# Fitting a nanobody to a helical surface of mixed chemistry

A helical surface that sets greasy side chains beside charged ones poses a double problem: a binder has to cover the nonpolar atoms without stranding the charges away from water. The site studied here belonged to a STAS/SEC14 domain-containing protein from Thalassomonas, and the binder was a nanobody of 121 residues.

Target sequence: MPYFCTWEAKGVYLRFSGVVTLAEVTESDDAMYEDPRFADIDYFIWDASKVTSLSLSDTQVDITAVRDMRVSLKKDRLKCAFIATEQRLIKQLEQYLEKTKALKICWQMALFQDIDRARQWLSE

Starting nanobody: QVQLQESGGGLEQPGGSLRLSCATSGVTGFLYSMGWYRQAPGKQRELVATFRLFKPIEYADFVEGRFTISRDNAKNTVYLQMNGLRPEDTAVYYCHAGFLDLRRPKLDHYWGQGTQVTVSS

A model of the two together, with the target as the first chain:
């Protein structure tokens, strides 16, 4: 299982490692979105600092952004911290973030290269 | 299922105009792209004009500013205004739509049956 999910007092920590597929991204998101606790969290950490490969086509990135937009219509307050260190993944996440902005998703979203910076931002 | 209903084709003189329309019914996904392709006898189907999520409108080079694509987002309907028609525009014009199936997830493609445009010499 290339991902690990921990529910925290006010958020979710989701960590991926190694080679990650669209199916795993979709499955982990749905598991969180469908959990009754999701309505009460303030933040979500998407930790891909140990990911070596996650390659989504433009269409697959677009699908992911539209899926998140649909969720944001029912969950109007969330801070999302994305963590990546691999340059190709950072570029792909930047493209994803641009598309979420174009869709006017109301969540606060930011990209970091380490967990400490992400946690600092979430406490602001 | 998703169905595409084309209309507006016909016979015209060189320099004339036609307006094609394509309405979508049976929608079960998120509209990703919609537009027009054409196919003349003995030739491959080629893009004419398309809307696509996150992208500017795309026109084929041969359009040369003569055709304009537009849409009505509320009705999932796309139009192609064809002005300055030439005999080489003679073809069957096909509506195409791409819908995102957010559950599988994937992009599904749909085609209409086509409408004939004929420009006489």

Residues were numbered sequentially along each chain, without an antibody numbering scheme. Every structure and binding effect was computed, and none was measured. Each variant was made from the incumbent, the best design up to that point, and compared with it.

## The loops across the central helix

For Y32D, in CDR1, the predicted change in binding was negligible. The tyrosine had rested against the target's T59 and D62 and hydrogen-bonded to D62, whereas the aspartate put a like charge near D62. New packing by the binder's F30, L100 and L102 may have offset this, although other contacts were lost. The starting design remained the incumbent.

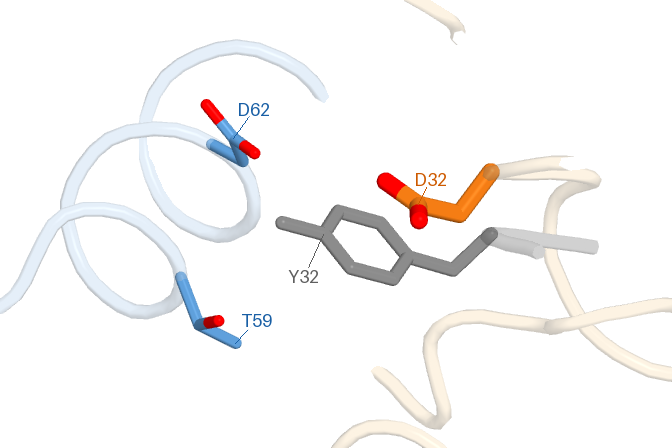
Y32D beside target T59 and D62, with the old side chain gray, the new one orange and target residues blue. Throughout, dashed lines are the polar contacts of just the one model drawn; the text follows the consensus of the predictions, so the two can differ.

The computed outcome of F30Y/F54Q/L100P/L102A was a large loss. The binder's F30, L100 and L102 had all leaned on target V66, while its F54 had covered target D62, K99, A102 and L103. The variant could not be placed reliably on the target. Removing so much nonpolar surface was a plausible cause, but no single mutation could be blamed.

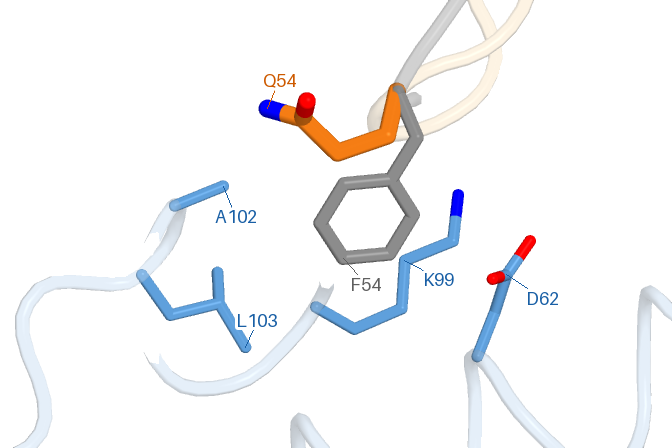
F54Q with target D62, K99, A102 and L103.

## CDR3 and the target's arginines

With R103D, the binder was predicted to rank above the incumbent. The arginine had made no lasting contact, but the aspartate formed a salt bridge with target R70. The binder's L102 also gained packing against R70, and its F30 against target M69. A negative charge evidently suited this basic end of the helix, and R103D was carried forward.

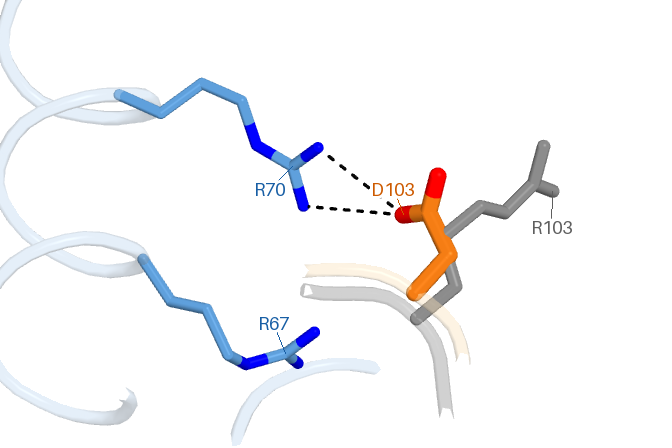
R103D with target R67 and R70.

Predicted binding fell sharply with K106Y. The lysine had only grazed target I63, yet the tyrosine variant had no dependable bound arrangement. So faint a contact did not explain the loss.

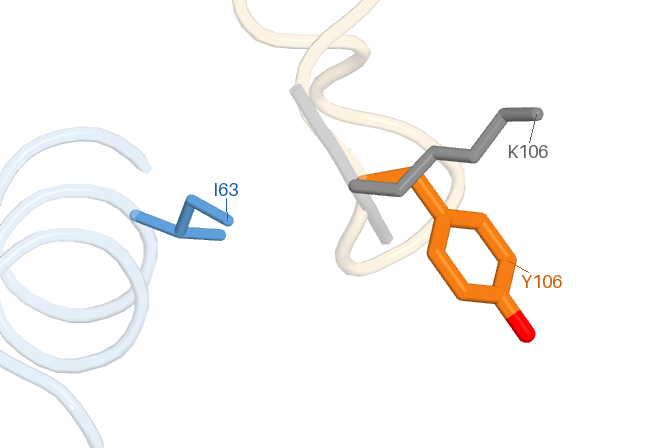
K106Y beside target I63.

Y32L/R52G/L53F/L102F brought a loss in modelled engagement of the target. The binder's L32 kept packing against target D62 but lacked the hydrogen bond, and G52 gave up the arginine's salt bridges to target D58 and D62. Its F53 reached target A102 and L103, while F102 let go of target R67 and moved its backbone hydrogen bond to R70. The new aromatic packing apparently did not repay these losses, though their shares could not be separated.

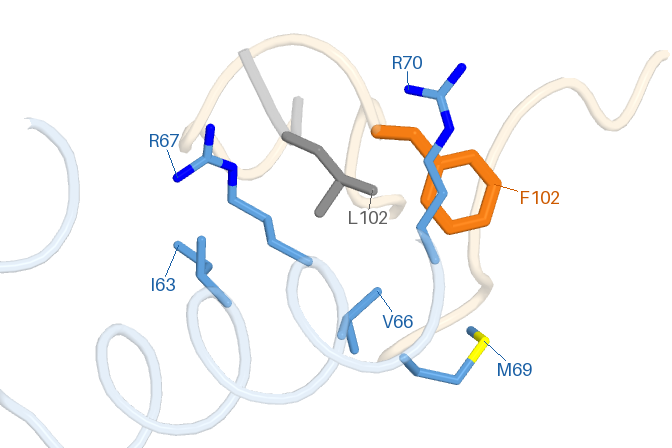
L102F with target I63, V66, R67, M69 and R70.

## The margins and the nonpolar patch

With D108N, the binder was expected to rank alongside the incumbent. Neither side chain held a contact with the target, consistent with this CDR3 charge mattering little.

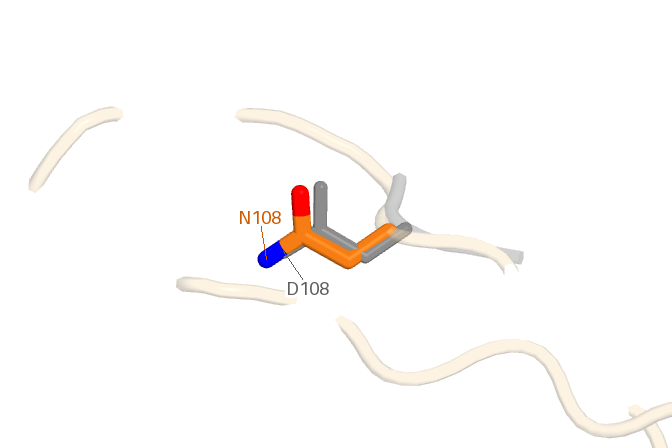
D108N, with no target residue near enough to draw.

The binder's E58K likewise left predicted binding about the same. This CDR2 position made no persistent contact with either charge, and the incumbent stayed.

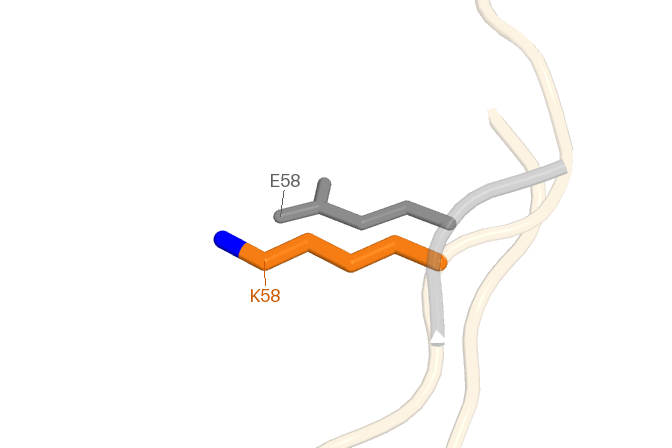
E58K, with no target residue close enough to show.

The computed outcome of F30Y/E58K/F99Y/P105V was an improvement. The binder's Y30 lay on target V66 and M69 as the phenylalanine had, and its positions 58 and 99 stayed out of steady contact. In the incumbent, P105 had touched target L22 and I63; V105 kept these and added T26 and R67. A branched side chain filling the space between helices was a reasonable explanation, but P105V was never tested alone. All four mutations were carried forward.

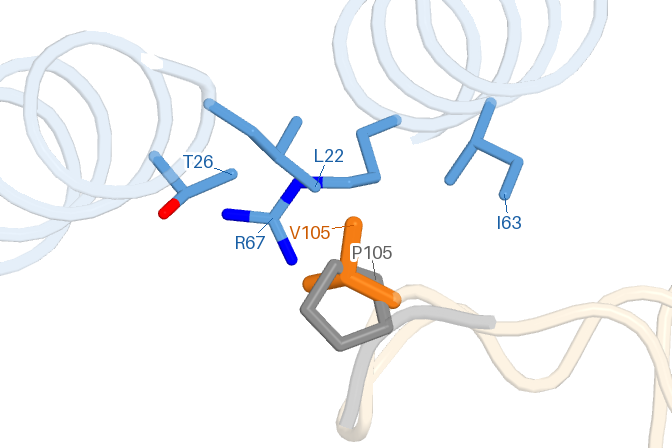
P105V among target L22, T26, I63 and R67.

With H109D, the binder was predicted to outrank the incumbent, and the mutation was kept. Neither residue engaged the target steadily, and the binder's R52 lost its salt bridge to target D58, so the contacts did not account for the gain.

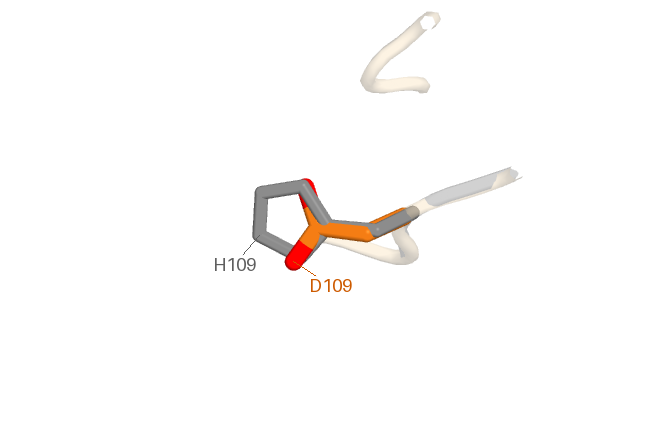
H109D, with no target residue within drawing range.

## The central helix and its neighbor

Predicted binding dropped steeply with L100D. The leucine had sat on target I63 and V66, and with aspartate no credible complex emerged. A carboxylate there would probably have had to shed water without finding a polar partner.

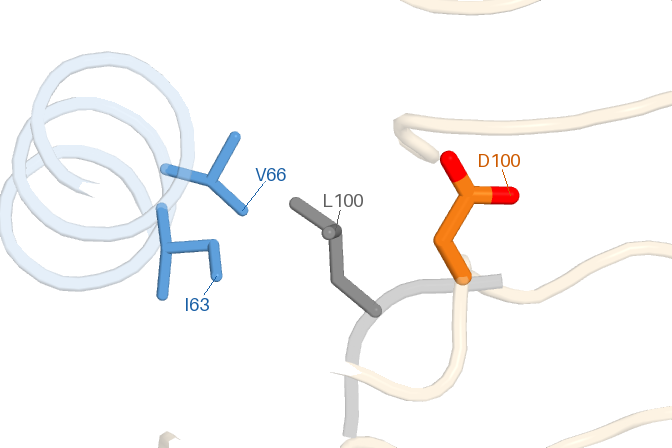
L100D with target I63 and V66.

F54N cost the binder some of its modelled engagement. The phenylalanine had spanned two target helices, touching D62 on one and K99, A102 and L103 on the other. Asparagine reached only A102, presumably being too small and polar to cover that surface.

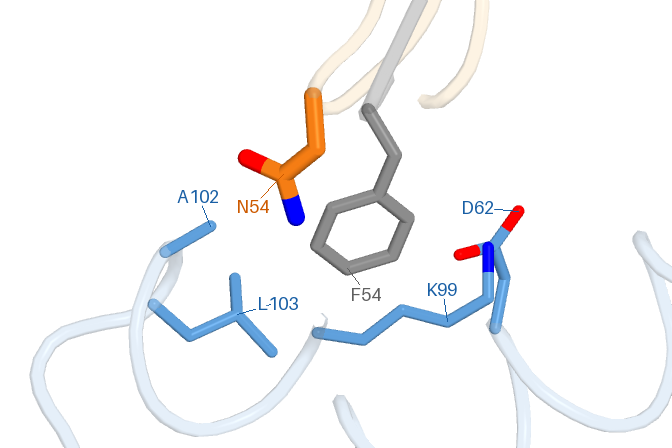
F54N with target D62, K99, A102 and L103.

With L100H, the binder was expected to rank far below the incumbent. The leucine's packing on target I63 and V66 again gave way to an uncertain placement. Histidine is bulky and mostly neutral, which suggested that avoiding charge was not enough and that this spot needed aliphatic character or leucine's shape.

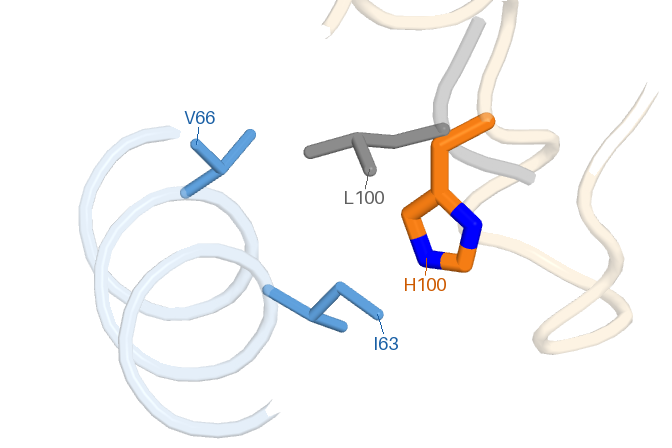
L100H with target I63 and V66.

## Side chains along the length of the site

For R52T/L53F/L102M/D103N, the predicted change in binding was a large decrease. The binder's T52 lost the salt bridge to target D62, and its N103 lost the one to R70. M102 preserved the leucine's contacts, F53 met target L103, and the binder's K55 paired with target D58. The broken ion pairs were the likeliest cause, though the mutations were not separated.

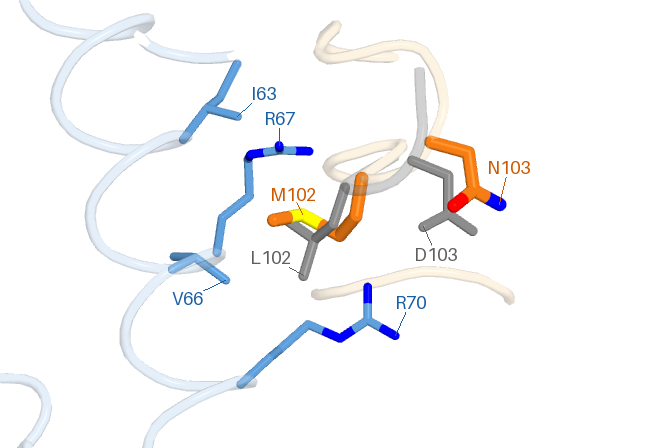
L102M and D103N with target I63, V66, R67 and R70.

The computed outcome of L102V was a loss. Valine touched the same target residues, V66, R67 and R70, and kept the backbone hydrogen bond to R67. The contacts thus offered no explanation, though the shorter side chain may have fitted less snugly.

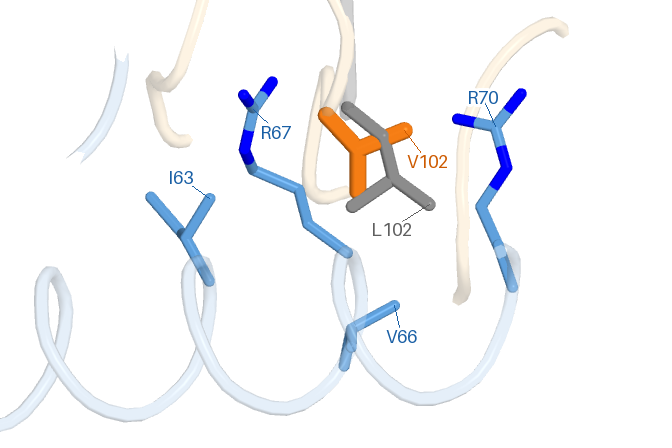
L102V with target I63, V66, R67 and R70.

With Y30I/L102P/V105M/L107M, the binder was predicted to fall well behind the incumbent. Each new side chain gave up a target partner: I30 lost M69, P102 lost V66, M105 lost T26, and M107 lost T59. The binder's Y32 also left T59, and its R52 no longer paired with D62. The damage appeared to be spread across the interface.

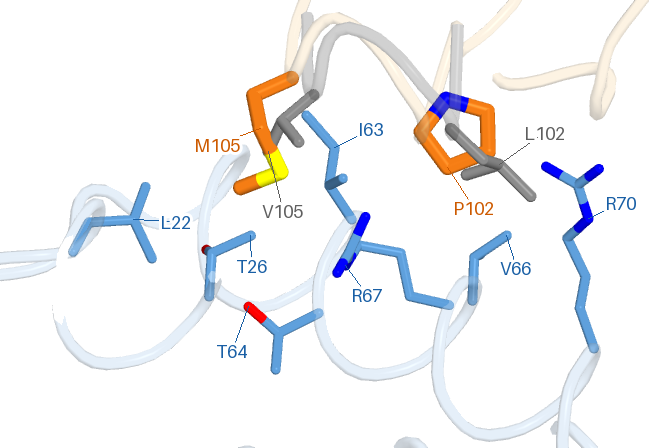
V105M and L102P with target L22, T26, I63, V66, R67 and R70.

Predicted binding decreased with F54I. Isoleucine still touched target D62, K99 and L103 but missed A102. The binder's R52 lost its bridge to D62, although its K55 paired with target D58 and its L53 met L103. Together with F54N, this suggested that the broad ring mattered beyond nonpolar character alone.

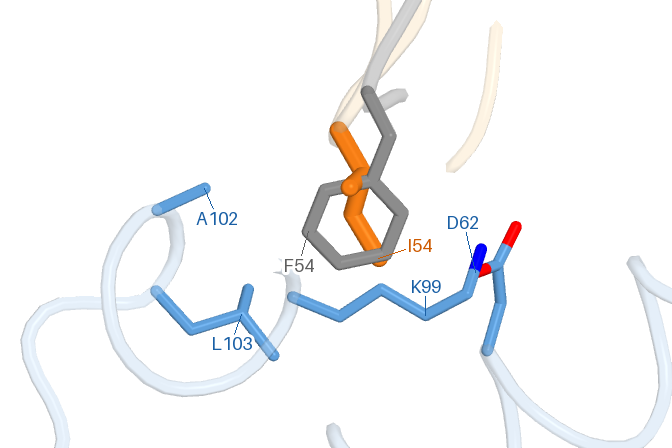
F54I with target D62, K99, A102 and L103.

## What this target wants from a binder

The best design overall carried F30Y/E58K/F99Y/R103D/P105V/H109D. It was predicted to bind far better than the start, with a confidently modelled interface.

Final nanobody: QVQLQESGGGLEQPGGSLRLSCATSGVTGYLYSMGWYRQAPGKQRELVATFRLFKPIKYADFVEGRFTISRDNAKNTVYLQMNGLRPEDTAVYYCHAGYLDLDRVKLDDYWGQGTQVTVSS

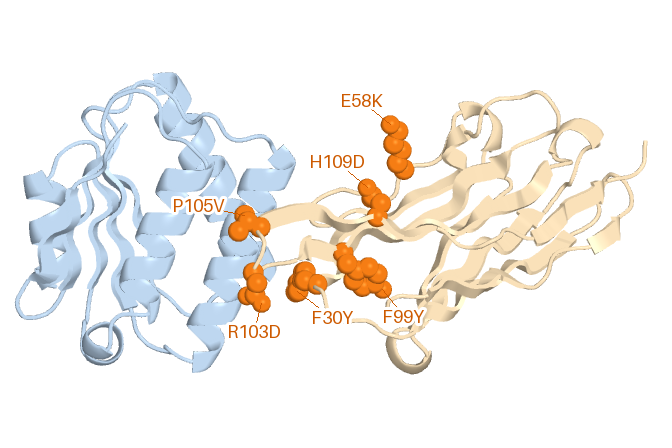
The final complex, with the target pale blue, the binder pale orange and side chains that differ from the start as orange spheres.

The predictions favored a nonpolar core on target I63 and V66, supplied by leucines at binder positions 100 and 102, with the backbone of 102 hydrogen-bonded to target R67. Phenylalanine at binder position 54 spanned the neighboring helices. The best design also placed an aromatic ring at 30 over target V66 and M69, valine at 105 toward target L22 and T26, and leucine at 107 on target T59, though none of these was tested alone.

Around that core, the predictions favored complementary charges: aspartate at binder position 103 for target R70 and, less certainly, arginine at 52 for target D62. The binder's Y32 hydrogen-bonded to target T59 and D62, yet aspartate was tolerated in its place. Its K106 and D109 were preferred for reasons the contacts did not reveal. The changes to avoid, by these predictions, were polar or charged residues at binder position 100, smaller nonaromatic ones at 54, valine at 102 and tyrosine at 106.